# Reading a Binding Site: A Nanobody Against a Bacterial RNase P Protein

An exposed phenylalanine on a β-strand is the most distinctive feature of this site. It offers a binder a flat, greasy, aromatic surface, while much of the ground around it is polar or positively charged. A good partner must therefore satisfy two kinds of chemistry at once.

The target is the ribonuclease P protein component from a Chlamydiota bacterium, a protein that helps an RNA enzyme mature transfer RNAs. The binder is a nanobody, a single antibody domain that makes contact mainly through three loops, CDR1 to CDR3. Numbering is sequential along each chain as shown.

Target sequence: MSRLKTNGEYRHLRSHSQSHFGQWIIIDYARFSNEESRYGITVTKKFGKAHERNRFKRIVREAFRLAPLPEGIWMNIRPLKKPQSTLDIKSDLDGFHTQQRAKTSC

Starting nanobody sequence: QVKLEESGGGLVQAGGSLRLSCAASGSISRIALVGWFRQAPGKEREFVADIAWSSGVTYYADSVKGRFTIYRDNYKNTVYLQMNSLKPEDTAVYYCNARESRGDLDYWGQGTQVTVSS

Folding the sequences together gives this model.
Amino acid sequence: MSRLKTNGEYRHLRSHSQSHFGQWIIIDYARFSNEESRYGITVTKKFGKAHERNRFKRIVREAFRLAPLPEGIWMNIRPLKKPQSTLDIKSDLDGFHTQQRAKTSC
Amino acid sequence: QVKLEESGGGLVQAGGSLRLSCAASGSISRIALVGWFRQAPGKEREFVADIAWSSGVTYYADSVKGRFTIYRDNYKNTVYLQMNSLKPEDTAVYYCNARESRGDLDYWGQGTQVTVSS
């Protein structure tokens, strides 16, 4: 799983995405067949100080290692609330994964 | 069913300001995200800003950051987009969008025209 890298990729995703609400994060996502899944992280200054924003990015990255998602999905992760740990994010990713499997079988 | 009604569009000279309103009614208990998209003639619809309903967390497109402010009125179930320092490239139809906390249901308003003359 790779990362979103350019402002153009983030803009394209946000303009064509749907949103999945977890308890701790919002996942803006779109499907791109025949592509490796990618994710990006959007955290604004209103979320917290620099160390708090960097901690959020770290726990999101760790959660993606623990909860790999299906191929062909681009995602942008943004905080809804301040999570306590990587497990909070992993729980939201597991819920998203379950929802995405249900859609694929349709 | 959720109904969204936009208002506040119009004609304004460059450098001017407008405030858009989006009033939500109907079965709104599951609405978790409200925001604005815009579409200029011959272009694809693009994201402008959104606000998470319960937390108040906001996000902006880079092109409007620092000029536009999204906020909500808890009393009226209404979301506002304050648009300052308007530029001709801000000319578009502005659409309110609401998204439910579960599922993929989106609701769209009919749009309000914003025209910025040079």

The structures here are computer models, and whether each change helps or hurts binding is likewise a computed prediction that no experiment has checked.

The phenylalanine is target F21. In the starting model, binder A32 and L33 in CDR1 pack against it. Binder D50 in CDR2 forms salt bridges with target R14 and R78, and binder Y59 packs on target T42 and R78. In CDR3, binder R99 hydrogen-bonds to the side chain of target S19 and the backbone of S17, while binder D104 pairs with target K103. Framework residues E44 and F47 add contacts with target H16, R14 and S15. Each round below changes the best design so far.

## Round 1: R99W/R102K

Both changes fall in CDR3. The double variant is inferior by the score, so the starting design remains the best so far. R99 had hydrogen bonds to target S17 and S19, whereas R102 had no steady partner. The model places neither new side chain reliably. Tryptophan is bulky and mostly apolar, which may suit this polar stretch poorly, but the two changes were not separated.

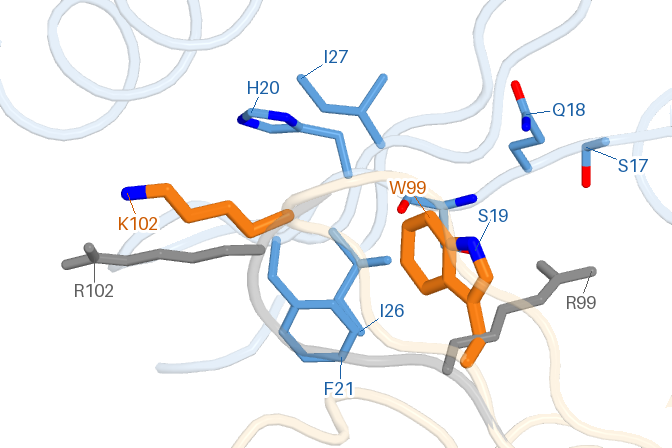
R99W/R102K beside target S17, S19 and F21, with the old side chains in gray, the new ones in orange and the target in blue, laid onto the earlier pose. In every panel, a dashed line is a polar contact in that particular model; the text goes by what most predictions agree on, which may be fewer bonds.

## Round 2: R99P/G103M

Here R99 becomes proline, and G103, a CDR3 glycine without a steady contact, becomes methionine. Computed binding goes down, and the starting design is kept. Proline's side chain cannot hydrogen-bond, so it cannot replace arginine's links to target S17 and S19. That may contribute, though the methionine could be at fault too, and neither residue has a dependable modelled position.

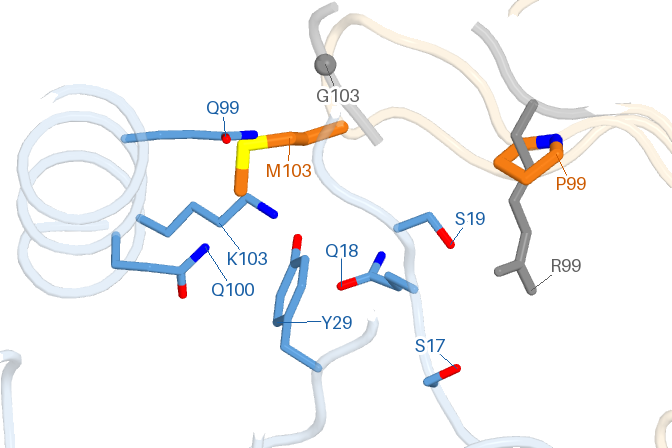
R99P/G103M near target S17, S19, Q99 and K103, laid onto the earlier pose.

## Round 3: L33E/R99W

This round pairs the tryptophan at position 99 with a glutamate at L33, the CDR1 leucine that packs on target F21. The variant is expected to be a weaker binder than the best design so far, which is still the starting one. Glutamate puts a charge where an apolar side chain had met an aromatic ring, a likely mismatch. Neither new contact is modelled with confidence, and the pair cannot be untangled.

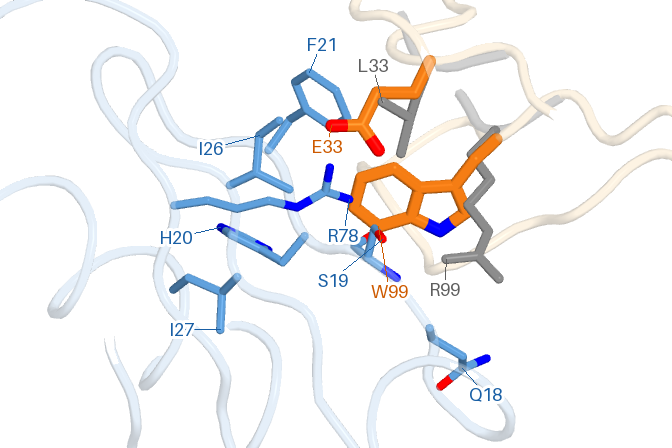
L33E/R99W near target S19, F21, I26 and R78, laid onto the earlier pose.

## Round 4: V57M

V57 sits in CDR2, where it only grazes target P79 and L80. Replacing it with methionine, alone, is far superior by the score, and V57M becomes the best design so far. The methionine packs on target K46 and F47. Its longer, flexible, apolar side chain probably reaches a surface that valine could not. Two contacts also appear elsewhere: the backbone of binder G56 hydrogen-bonds to target K46, and binder D62 hydrogen-bonds to target N7.

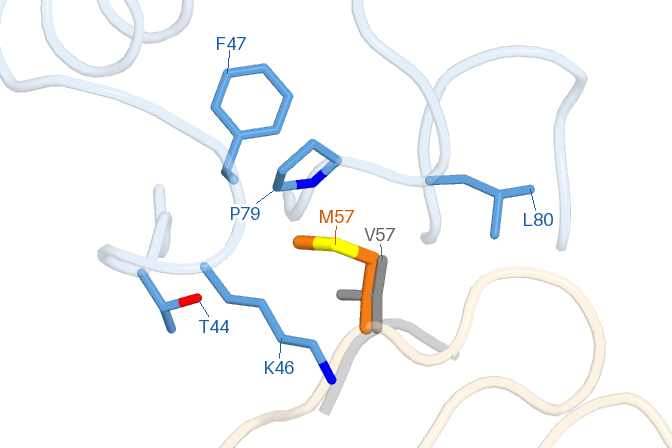
V57M near target T44, K46, F47, P79 and L80.

## Round 5: G56E/T58D/Y59A/S101V

Three of these changes flank M57 in CDR2, and the fourth is in CDR3. Together they raise computed binding plainly, and the quadruple variant is carried forward.

E56 keeps the backbone hydrogen bond to target K46 and adds a salt bridge to it. D58 hydrogen-bonds to target T44, which T58 had scarcely touched. A59 gives up tyrosine's packing on target R14 and T42 but still meets R78. V101, like the serine before it, makes only slight contact with target F21. Binder M57 now also packs on target P79, and binder S55 gains a hydrogen bond to the backbone of target L80. Acidic residues beside a lysine make good electrical sense, but the gain belongs to the set, not to any one member.

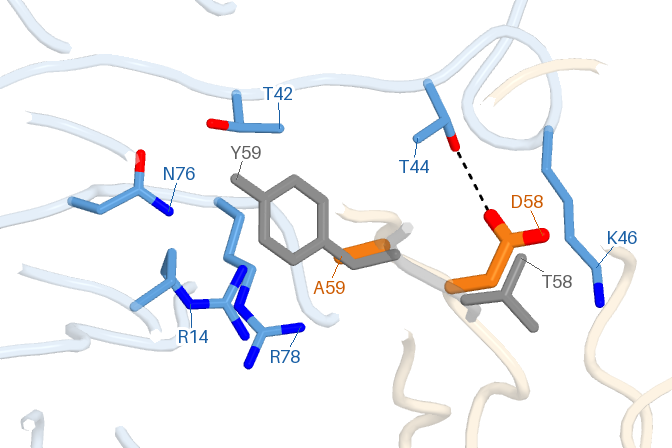
T58D and Y59A near target R14, T42, T44, K46 and R78.

## Round 6: A52Q/D104H

A52 in CDR2 has only light contact with target I26 and L80, while D104 in CDR3 holds a salt bridge with target K103. With both changed, the design is expected to be a stronger binder, and it becomes the best so far.

Q52 packs on target I26, and its side chain hydrogen-bonds to the backbone of P79. H104 has no steady target contact, so the salt bridge is gone. Nearby, binder D58 gains a salt bridge with target K46, L33 packs on R78 and M57 on T44, while S55 loses its hydrogen bond and A59 its packing. Glutamine's length and polarity plausibly help, but the contribution of D104H remains unknown.

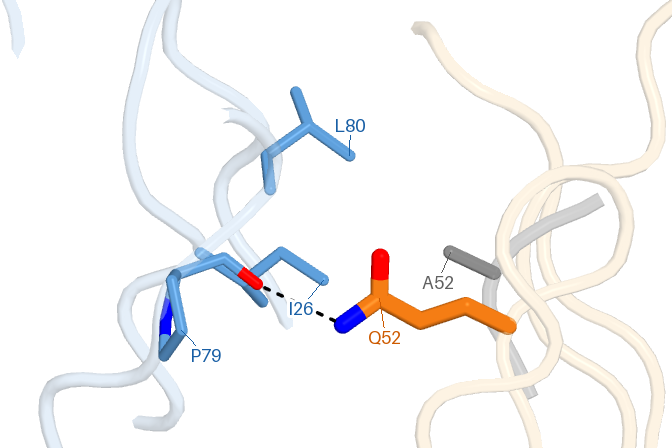
A52Q near target I26, P79 and L80.

## Round 7: L33I

Leucine 33, now packed on target F21 and R78, becomes isoleucine. Computed binding barely moves, so the best design so far keeps its leucine. The isoleucine still packs on F21 and exchanges R78 for I26. The two side chains are equally apolar and similar in size, which probably explains the near tie.

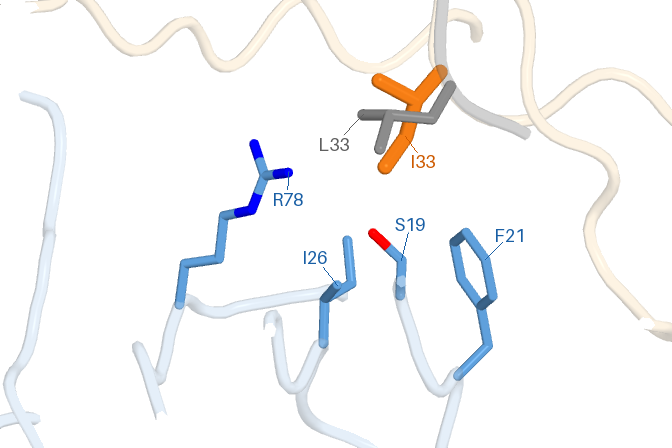
L33I near target S19, F21, I26 and R78.

## Round 8: R99G/E100I

These neighbors in CDR3 change together: R99, with its hydrogen bonds to target S17 and S19, and E100, which only brushes target F21. The variant is far inferior by the score, and the previous best stands. Glycine has no side chain with which to replace arginine's contacts, a probable part of the loss. The isoleucine's share is unresolved, as neither residue is placed reliably.

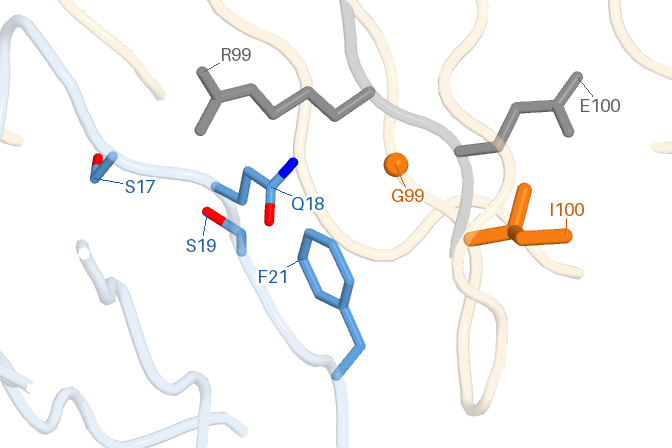
R99G/E100I near target S17, Q18, S19 and F21.

## Round 9: M57Y/R99N

One change is in CDR2 and the other in CDR3. By the score the variant is level with the best design so far, which is retained. Y57 keeps most of methionine's packing, touching target T44, K46, F47 and P79. N99 loses arginine's hydrogen bonds to S17 and S19 but packs on F21. Binder Q52 also gains packing on target L80, and H104 a hydrogen bond to Q99. Arginine 99 is thus not strictly indispensable in the model, although a gain at one position could be masking a loss at the other.

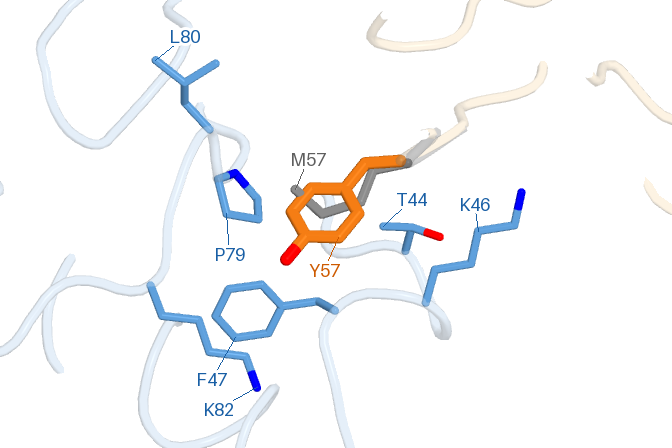
M57Y near target T44, K46, F47, P79 and L80.

## Round 10: A32Y/D58R

A32 is the small CDR1 residue against target F21, and D58 is the CDR2 aspartate that binds target T44 and K46. Changing both sends computed binding down sharply, so neither is kept. Arginine at 58 would set positive charge against the positive K46, a likely source of repulsion. The larger tyrosine at 32 may matter as well, and the model is unsure of both side chains.

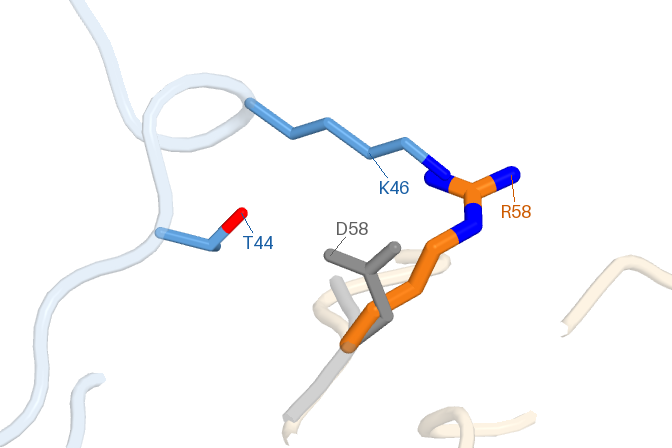
D58R near target T44 and K46, laid onto the earlier pose.

## Round 11: Q52N/M57Q/V101T/G103S

Two CDR2 and two CDR3 residues change at once. The result is a weaker predicted binder, and the best design so far is unchanged. N52, one carbon shorter than glutamine, loses the hydrogen bond to the backbone of target P79 and only skims I26 and L80. Q57 packs on K46 and F47 but no longer on T44, P79 or L80. T101 packs on F21, and S103 has no steady partner. Binder D58 also loses all its listed contacts with T44 and K46. The weakened CDR2 contacts fit the result, without showing which change is responsible.

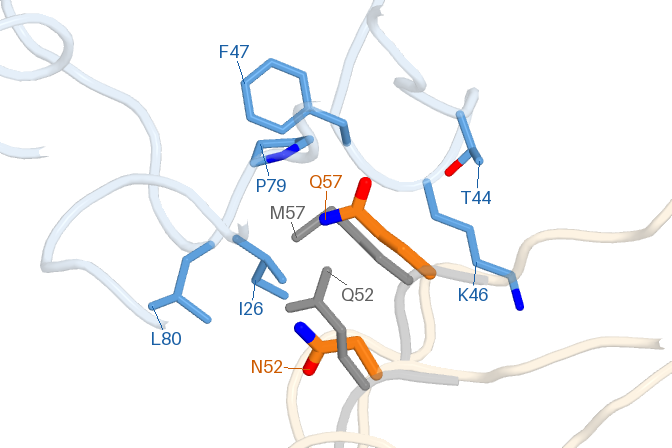
Q52N and M57Q near target I26, T44, K46, F47, P79 and L80.

## Round 12: L33K

Leucine 33 is tested again, this time as lysine and by itself. The variant is far inferior by the score, and leucine stays. Lysine brings a positive charge to a spot bordered by the aromatic F21 and the positive R78, an unfavorable setting on both counts. The model finds no dependable place for it.

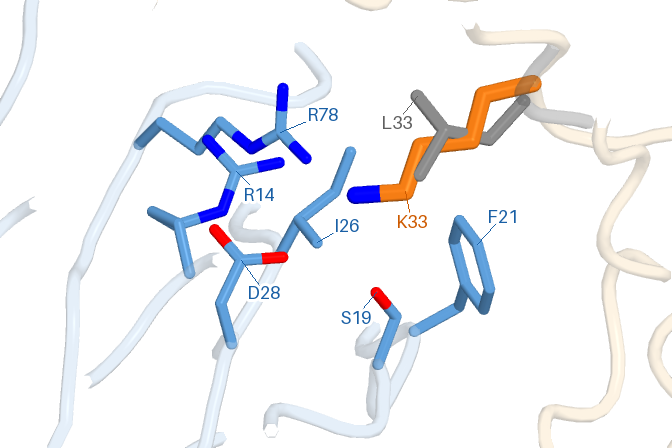
L33K near target R14, F21, I26 and R78, laid onto the earlier pose.

## Round 13: G103D

Glycine 103, which lightly touches target S19 and F21, becomes aspartate. Computed binding is essentially unchanged, and the glycine is kept. D103 does form a hydrogen bond with target Q99, yet this brings no clear predicted benefit. The contacts do not say why.

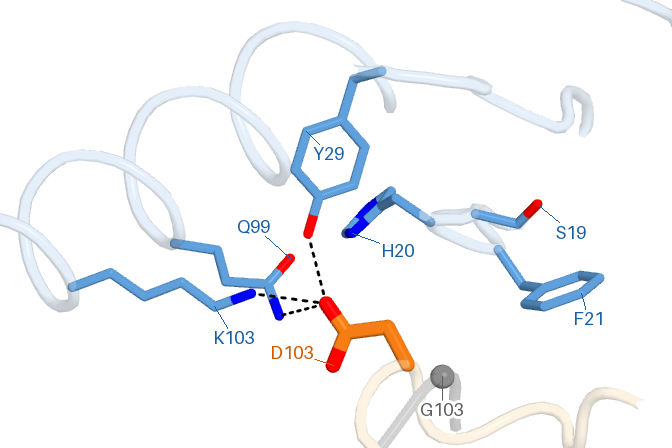
G103D near target S19, F21, Y29, Q99 and K103.

## Round 14: L33G/D50T/Q52N/A59R

This set removes the leucine against F21, the aspartate paired with R14 and R78, and the glutamine bound to P79, and it puts arginine in place of A59, which sits lightly against Y10, R14 and R78. Computed binding falls steeply, and the best design so far survives. Losing apolar surface and a negative charge while adding a positive one beside target arginines is probably costly. The separate costs cannot be assigned, and none of the four new residues is confidently positioned.

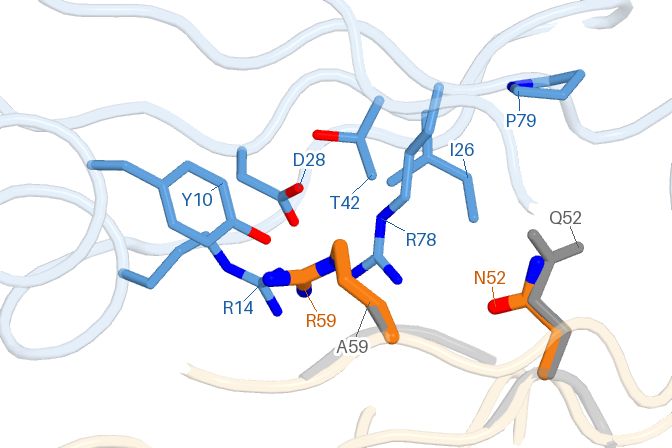
Q52N and A59R near target Y10, R14, I26, R78 and P79, laid onto the earlier pose.

## Round 15: A59V/R99E

A59 gains a slightly larger apolar side chain, and R99 has its charge reversed. The pair is expected to be a much weaker binder, so both original residues stay. Glutamate evidently does not stand in for arginine at target S17 and S19 in this model, but valine's part is unknown, and neither side chain has a reliable position.

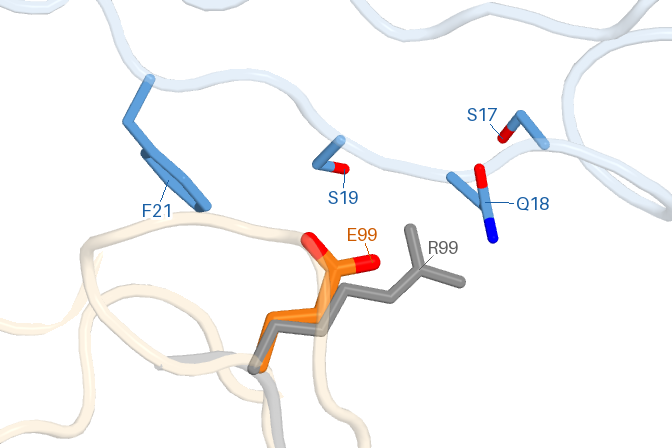
R99E near target S17, Q18, S19 and F21, laid onto the earlier pose.

## Round 16: L33S

Leucine 33 alone becomes serine. By the score this is far inferior, and leucine is retained. Serine is small and polar, so it probably cannot supply the apolar surface that leucine sets against target F21 and R78. Its own contacts are not modelled with confidence.

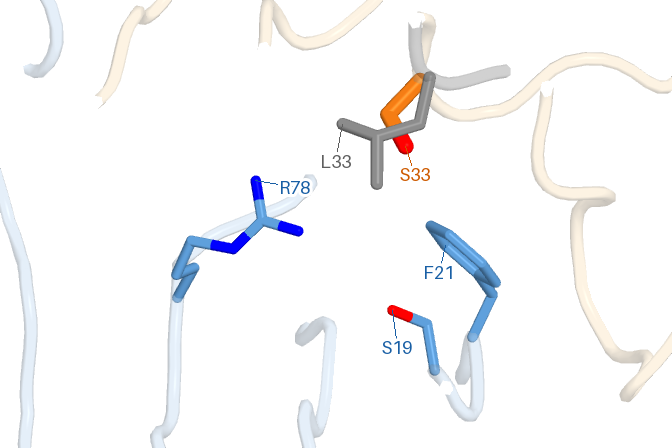
L33S near target S19, F21 and R78.

## Round 17: D50L

D50, the CDR2 aspartate with salt bridges to target R14 and R78, becomes leucine. Computed binding drops heavily, and the aspartate stays. Leucine is close to aspartate in size but has no charge, so the likeliest reason is that two arginines lose their negative partner.

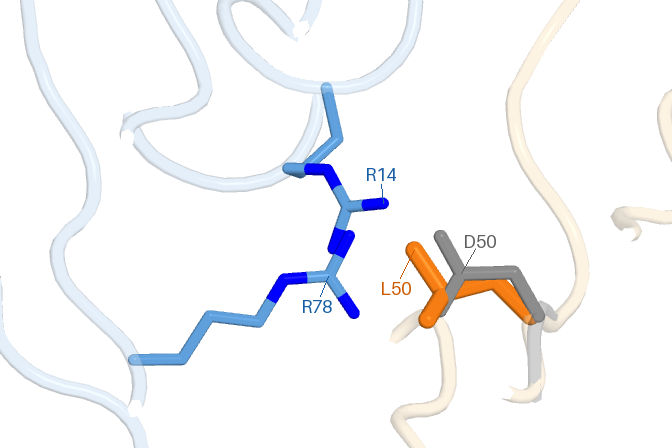
D50L near target R14 and R78, laid onto the earlier pose.

## Round 18: E100Q

E100 in CDR3, in faint contact with target F21, becomes glutamine. The score hardly changes, and glutamate is kept. The glutamine touches F21 just as faintly, so removing the charge here appears to matter little.

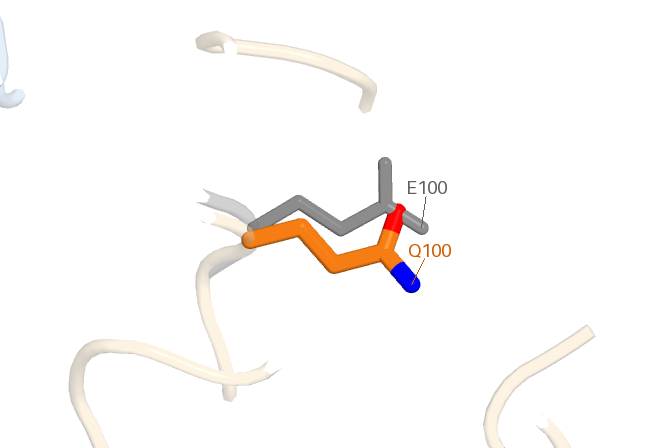
E100Q, with no target residue close enough to be drawn.

## The Final Design

The overall best is the design from round 6. It carries A52Q, G56E, V57M, T58D, Y59A, S101V and D104H, and its predicted binding is far better than that of the start.

Final nanobody sequence: QVKLEESGGGLVQAGGSLRLSCAASGSISRIALVGWFRQAPGKEREFVADIQWSSEMDAYADSVKGRFTIYRDNYKNTVYLQMNSLKPEDTAVYYCNAREVRGHLDYWGQGTQVTVSS

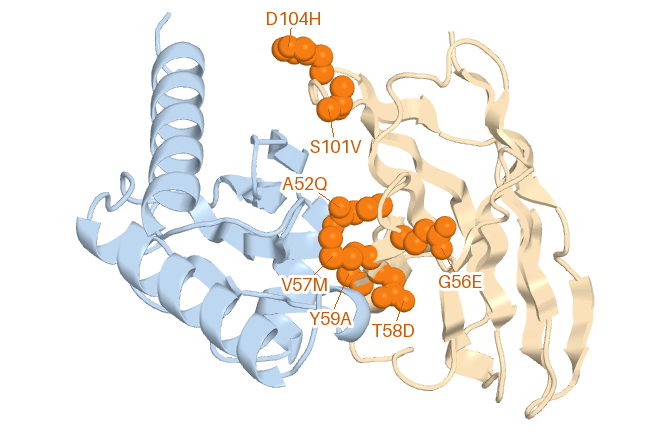
The whole final complex, with the target in pale blue, the binder in pale orange and the side chains that differ from the start as orange spheres.

## What This Target Wants from a Binder

The predictions favor an apolar, medium-sized side chain at binder 33, against target F21. Leucine and isoleucine score alike there, while lysine and serine, each tested alone, fare far worse. At 50 they favor a negative charge between target R14 and R78, since leucine alone is heavily penalized.

CDR2 carries much of the rest. Position 57 wants a long side chain that can pack across T44, F47, P79 and L80. Methionine is the clearest single gain, and tyrosine looks tolerable, though it was tried only alongside R99N. Acidic residues at 56 and 58 suit target K46, and glutamine at 52 reaches I26 and P79, but these came in groups, so their individual worth is less certain.

At 99, arginine is the safest choice. Tryptophan, proline, glycine and glutamate all appeared in losing combinations, and only asparagine held level, with M57Y beside it. Positions 100 and 103 look more forgiving, as E100Q and G103D changed little.

What to avoid follows from the same surface: polar or charged groups against F21, and added positive charge near K46, R14 and R78.